# Substitutions in a minibinder against an EF-hand domain-containing protein

The target was an EF-hand domain-containing protein, possibly a single domain of it: MGNKIVTFTEEQLEDYEDCTFFTRKEILRVQKKFFSISNNTVPKSMIKNEASRIAIPLNVIEKLPELKENPFRTRICQVFSKDGSGDQTFEDFLDMLSIFSEQATRDMKVFYAFKIYDFDNDNHIGCEDICTALRLLTHNELSVEEMVQVYEKAMEEGDVDGDGKLSFIEFHHVILRSPEFFSTFHIRI

The starting design was a 66-residue minibinder: LSEKDKEFLAILQKVIDLVFGYADEAVERAKEEFDDEELVEELSEFIYYNARVALSLVFIFLKAAQ

This is the structural model for those sequences.
């Protein structure tokens, strides 16, 4: 008779299914991945509070093959980190992969895209946020004038109030006109 | 297309070219680091996939040019 390790309680699996876009099989696959990248710093069984308390450091998470060449990897990790540090518990990691999955709703993808691009966390996307995104994307290869032209075009299309920033609603409207966003805002697991 | 629209599209094309250029460089680093062709191909898939994810913001701005 072999020993069997219980990874999660039935209640935990039900909660994760209800709160994420993953099946039980996918949740267990994500836990196996989380355990494997932890280099034995995370227990294999998480039936107590380990899934919400034990975190893997940012410098490990952002080096995953799925993220390491993404210019927004640090910001992505921070947005899904409950304490904002970028260190991720299993639940933080599960939420991140869930939002980037094909099963995540359009509204959820737009919401988290807004959070990622709102680098100054003021609940608006302004000039500095767009410039920060462009600097990351291009390794500072755009001039100030080029970045300002992108900003001005984005405001022309989305800034209904004329305040020089995009609210979430204005951002959402801009993204609805870009159906390619939803097919590219995806991480394969 | 107006002259302003042409300038904007040129900037977006520059952004796209830079992002995929960095992806190409990352693939070349993987080829230099590893001899395993299957591993390099798998890493290449992730690298180009991440480039497409990173360009999601640019696709928003591309639609703005229409």

All structures and binding outcomes here were computed, not measured in experiments.

Two binder helices met the target. On helix 1, Phe8, Ile11, Val15, Leu18, Val19 and Tyr22 lay along the target between Leu137 and Lys153, while Asp5, Lys14 and Arg29 formed salt bridges with target Lys153, Glu146 and Glu69, respectively. On helix 2, Phe46, Ile47, Asn50 and Ala54 faced the target loop around Glu66–Pro71, and Ser56, Leu57 and Ile60 met target Phe181, Tyr117 and Phe171.

Each mutant carried one binder substitution and was compared with the working design, the best so far.

## 1. Lys63→Glu

Lys63→Glu, on helix 2, was predicted to be neutral and was not kept. Lysine had only grazed target Arg177 and Ser178, and glutamate grazed Ser178 alone. Neither formed a salt bridge, which may be why reversing the charge mattered little.

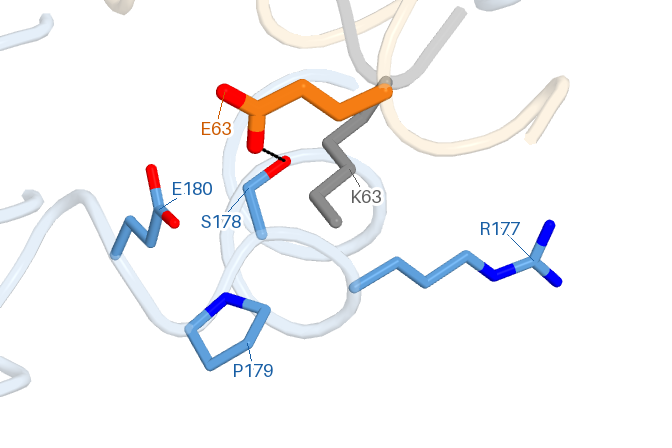
Lys63→Glu, with the old side chain in gray, the new one in orange, and target Arg177, Ser178, Pro179 and Glu180 in blue. Dashes in these pictures mark polar contacts in a single prediction; the description keeps to bonds found in a majority of the models.

## 2. Glu45→Leu

Glu45→Leu, on helix 2, was about level by the score, so glutamate stayed. Its salt bridge with target Arg188 disappeared in the mutant, and leucine found no lasting partner. That ion pair apparently contributed little on balance.

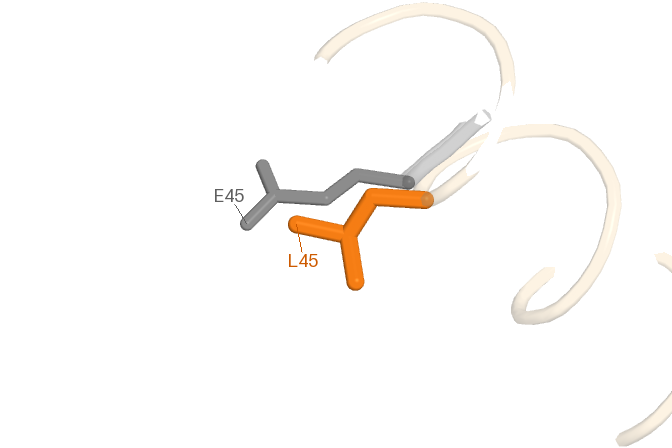
Glu45→Leu, with the old binder overlaid on the new pose and no target residue near enough to draw.

## 3. Ala26→Phe

Ala26→Phe, on helix 1, gave a poorer predicted binder and was discarded. Alanine had rested against target Glu69, and the ring reached His139 as well. Elsewhere, binder Phe46 and Arg52 gained contacts with target Leu67 and Thr184, while binder Ile60 lost target Ile175. A bulky ring between polar loop residues may have shifted the binder unfavorably.

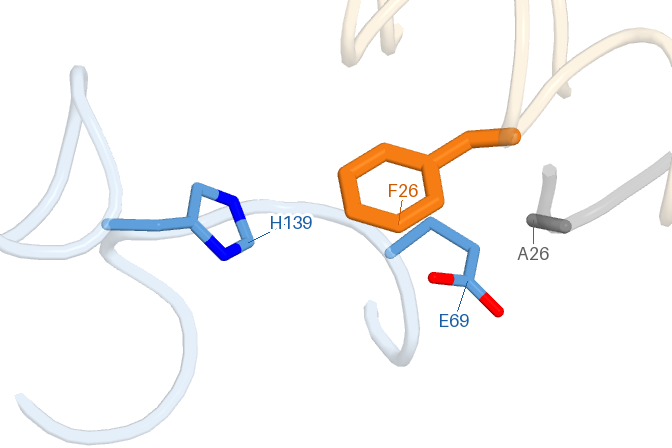
Ala26→Phe beside target Glu69 and His139.

## 4. Glu7→Ala

Glu7→Ala, on helix 1, was expected to leave affinity about unchanged and was not adopted. Both side chains only brushed target Gln149, suggesting a peripheral role. New packing between binder Lys14 and target Glu146 brought no evident advantage.

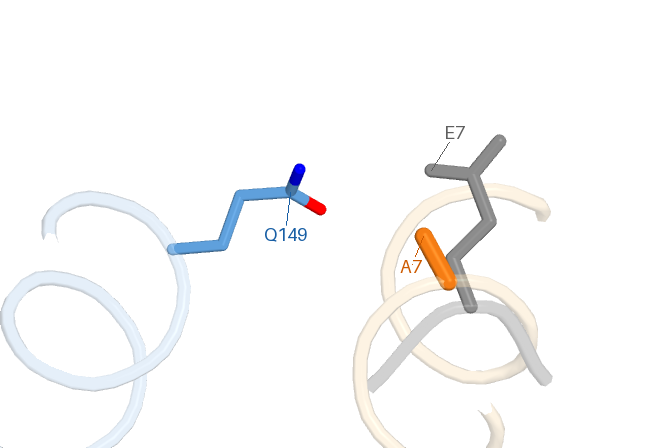
Glu7→Ala near target Gln149.

## 5. Tyr49→Phe

With Tyr49→Phe on helix 2, the modelled interface was no better or worse, and tyrosine remained. Tyrosine had skimmed target Ile187 and Arg188, whereas phenylalanine, lacking the hydroxyl, settled against Thr184 and Phe185. The contacts did not explain why this closer packing brought no gain.

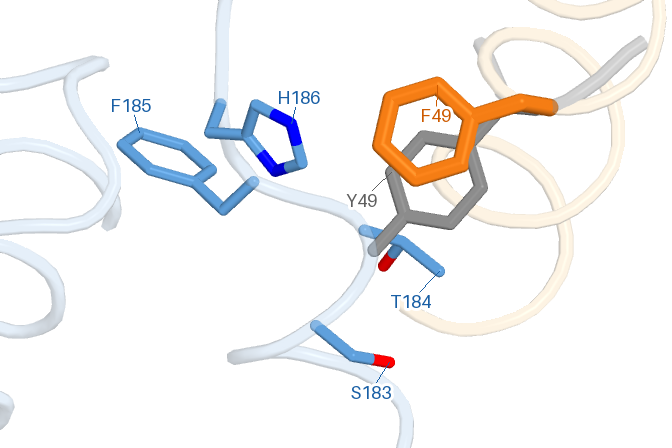
Tyr49→Phe with target Ser183, Thr184, Phe185 and His186, the old binder overlaid on the new pose.

## 6. Ala54→Val

Ala54→Val, on helix 2, was predicted to be deleterious and was dropped. Alanine had sat against target Pro71. Valine instead met target Phe72, Tyr117, Ala133, Leu134 and Leu137, and binder Val15 lost contact with target Thr138. Although these surroundings were largely hydrophobic, the branched side chain may have been too wide for the helices to seat as before.

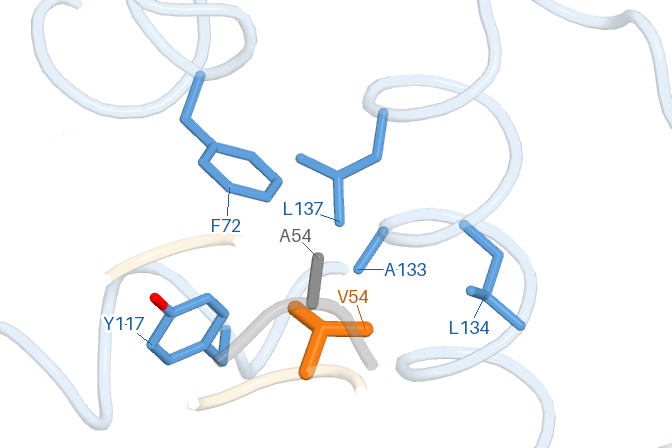
Ala54→Val among target Phe72, Tyr117, Ala133, Leu134 and Leu137, with the old binder superimposed on the new pose.

## 7. Phe46→Ile

Phe46→Ile, on helix 2, gave a comparable predicted binder, leaving the working design unchanged. The ring had lain against target Glu66, while isoleucine scarcely reached Pro65. Aromatic packing on this acidic loop residue seemed dispensable.

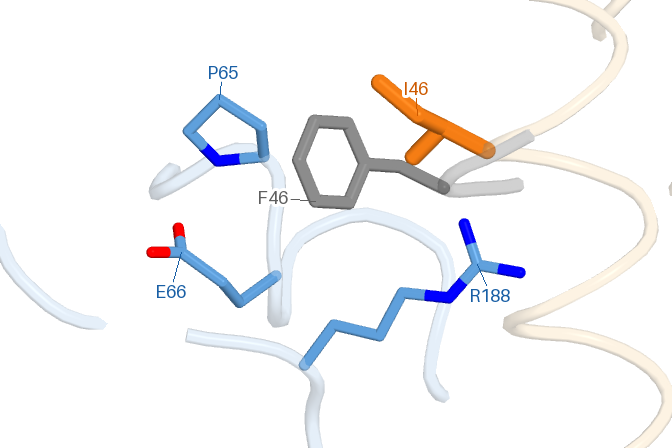
Phe46→Ile with target Pro65, Glu66 and Arg188.

## 8. Phe8→Val

Phe8→Val, on helix 1, was expected to enhance affinity and entered the working design. Phenylalanine had contacted target Val150 and Lys153, whereas valine met Gln149 and Lys153. Binder Ile11 now also reached target Leu142 and Val150, so removing the ring plausibly let its neighbor pack more fully. The gain came even though binder Lys14 lost a hydrogen bond to the target Glu141 backbone and binder Asp5 approached the like-charged target Glu156.

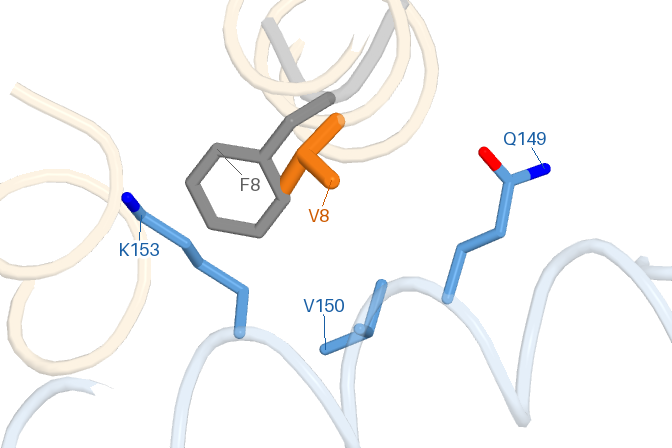
Phe8→Val beside target Gln149, Val150 and Lys153.

## 9. Ile60→Ala

The modelled interface improved with Ile60→Ala on helix 2, and the substitution was carried forward. Isoleucine had pressed against target Phe171, Val174, Ile175 and Phe181, while alanine made only glancing contact with Ile175, Ser178 and Phe181. Binder Leu57 took over target Phe171 and Ile175, and binder Phe61 reached target Val174. A small residue probably gave these neighbors access to the hydrophobic patch.

The losses were polar or peripheral. Binder Arg29 lost its salt bridge to target Glu69, binder Asn50 its hydrogen bond to the target Glu66 backbone, and binder Lys63 its contact with target Ser178.

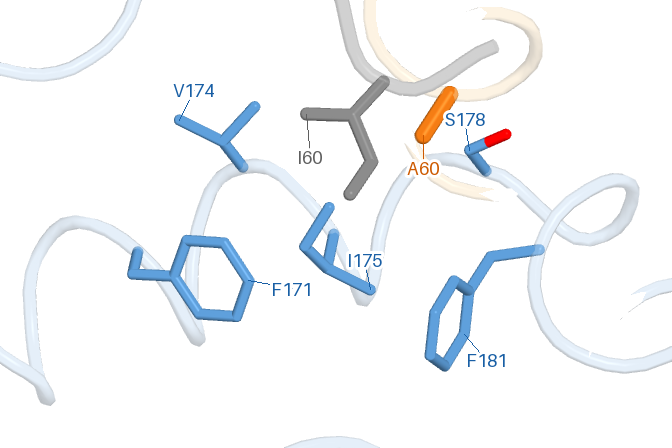
Ile60→Ala facing target Phe171, Val174, Ile175, Ser178 and Phe181.

## 10. Leu55→Ser

Leu55→Ser, on helix 2, was inferior by the score, so leucine stayed. Both residues hardly reached target Leu137. Binder Arg29 and Asn50 recovered the interactions lost in the previous mutant, and binder Tyr49 met target His186. However, Asn50 lost its hydrogen bond to the target Pro65 backbone and its packing on Leu67, and binder Leu57 lost target Ile175. Serine, less hydrophobic and less suited to helices, may have unsettled the binder's own fold.

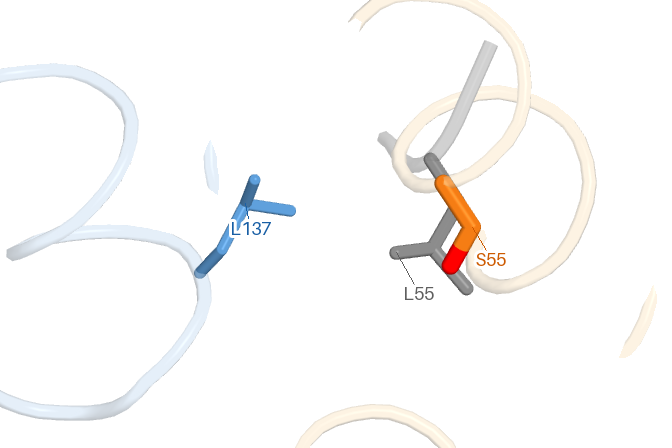
Leu55→Ser near target Leu137.

## 11. Ala65→Ile

Ala65→Ile, at the end of helix 2, gave a better predicted binder, which became the working design. Both residues lay against target Lys153, so no new partner explained the gain. Isoleucine may have covered more of the lysine's hydrocarbon stem.

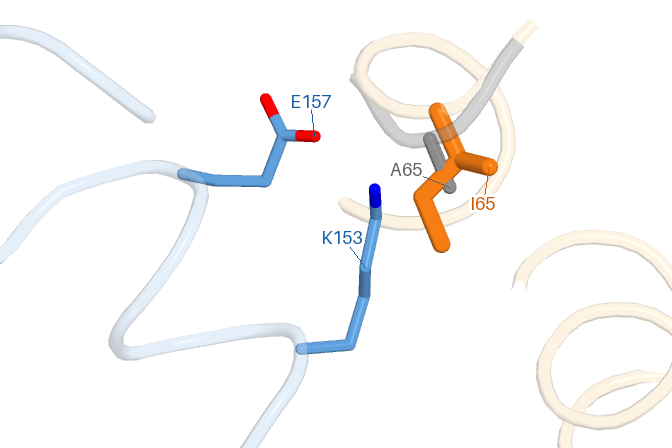
Ala65→Ile beside target Lys153 and Glu157.

## 12. Lys4→Arg

Lys4→Arg, early in helix 1, was predicted to be neutral and was set aside. Lysine had no persistent target contact, whereas arginine formed a salt bridge with target Glu152. Any benefit may have been offset, as binder Glu7 lost a hydrogen bond to target Gln149 and binder Ala26 parted from target Glu69.

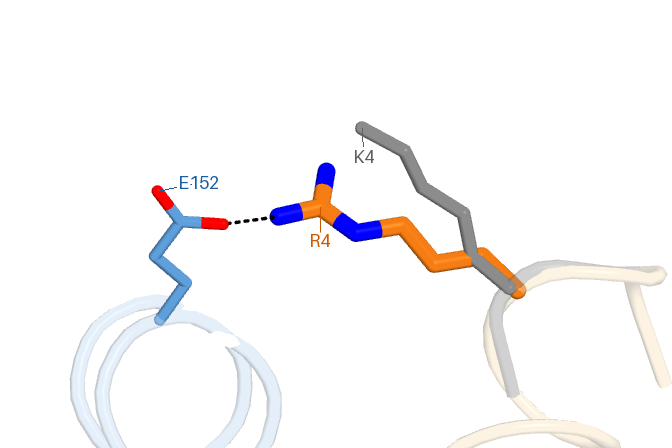
Lys4→Arg with target Glu152.

## 13. Leu62→Lys

Little change in affinity was expected from Leu62→Lys on helix 2, and leucine was retained. Neither side chain engaged the target steadily, which probably explained the tolerance for charge. Binder Ala26 again lost target Glu69, without evident cost.

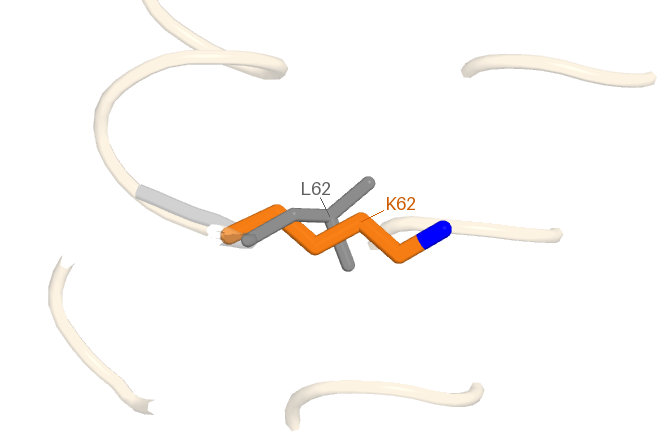
Leu62→Lys, with no target residue within drawing distance.

## 14. Ile65→His

The modelled interface deteriorated sharply with Ile65→His, so isoleucine stayed at the end of helix 2. Histidine still contacted target Lys153. Farther away, binder Asn50 exchanged its hydrogen bond to the target Pro65 backbone for one to Asn70, binder Phe46 left target Pro65, and binder Glu7 lost its hydrogen bond to target Gln149. Since alanine, isoleucine and histidine all touched the same lysine, their chemistry probably mattered: a polar ring may suit its stem far less than a large aliphatic group does.

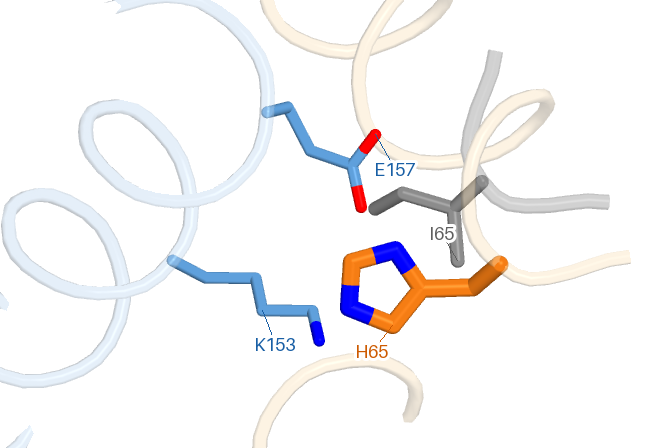
Ile65→His beside target Lys153 and Glu157.

## 15. Phe61→Leu

Phe61→Leu, on helix 2, roughly tied with the working design by the score and was not kept. Phenylalanine by then had no stable target contact, while leucine met target Lys153, Ala154 and Glu157. Binder Tyr49 and Phe59 gained target Phe185 and Glu180, and the binder Ala54 backbone hydrogen-bonded to target Tyr117. Binder Asn50, however, lost its hold on target Pro65, Leu67 and Glu69, perhaps cancelling these gains.

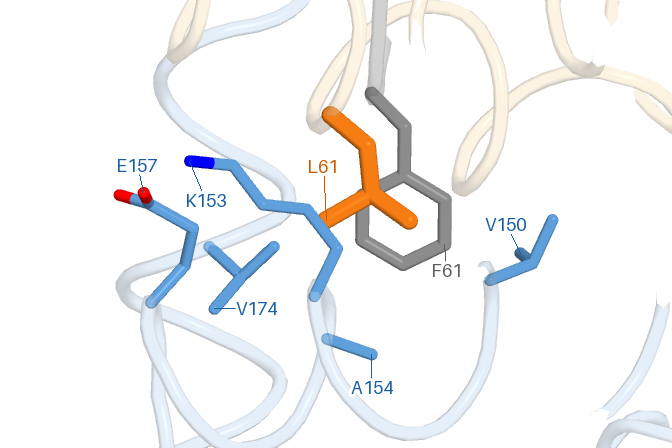
Phe61→Leu among target Val150, Lys153, Ala154, Glu157 and Val174.

## 16. Asn50→Asp

Asn50→Asp, on helix 2, was predicted to be neutral, and asparagine remained. Asparagine had hydrogen-bonded to the target Pro65 backbone and nestled against Leu67, Glu69 and Asn70. Aspartate kept that packing, added target Glu66, and bonded instead to the backbone of Lys68 and Glu69. The loop seemed to accommodate either an amide or a carboxylate, since backbone offers both acceptors and donors.

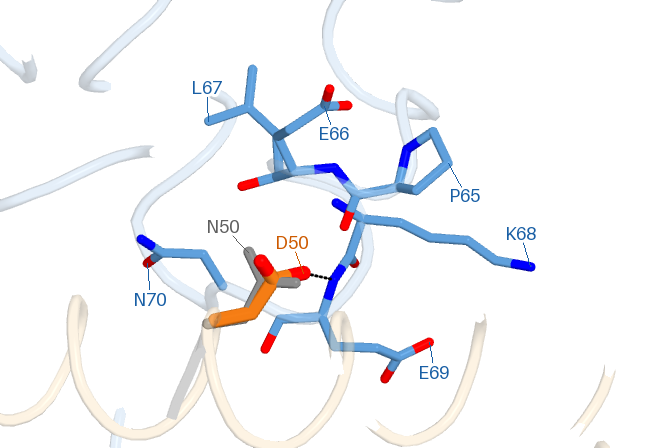
Asn50→Asp against the target loop from Pro65 to Asn70.

## The final design and what the predictions favor

The best design combined Phe8→Val, Ile60→Ala and Ala65→Ile. It was a far better predicted binder than the start, with a confidently modelled interface.

Its sequence was: LSEKDKEVLAILQKVIDLVFGYADEAVERAKEEFDDEELVEELSEFIYYNARVALSLVFAFLKAIQ

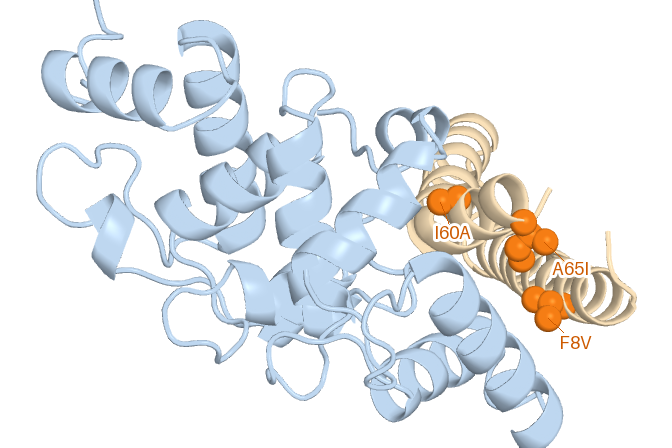
The final complex, with the target in pale blue, the binder in pale orange, and the substituted Val8, Ala60 and Ile65 side chains as orange spheres.

On helix 1, the predictions favored an aliphatic face of Val8, Ile11, Leu12, Val15, Leu18 and Val19 along target Leu137–Lys153. Binder Tyr22 hydrogen-bonded to the target Thr138 backbone, and binder Asp5, Lys14 and Arg29 all held salt bridges in the final model. Of these positions only 8 was varied, and valine was preferred to phenylalanine.

On helix 2, they favored small side chains at 54 and 60, flanking Leu57 on target Tyr117, Phe171, Ile175 and Phe181. Binder position 50 accepted asparagine or aspartate to bond with the target loop backbone, and position 65 did best with a large aliphatic residue against target Lys153. Adding or removing a peripheral salt bridge, at binder positions 4 and 45, changed little.

The predictions argued against a bulky ring at binder position 26, valine at 54, serine in place of Leu55 and, most strongly, histidine at 65.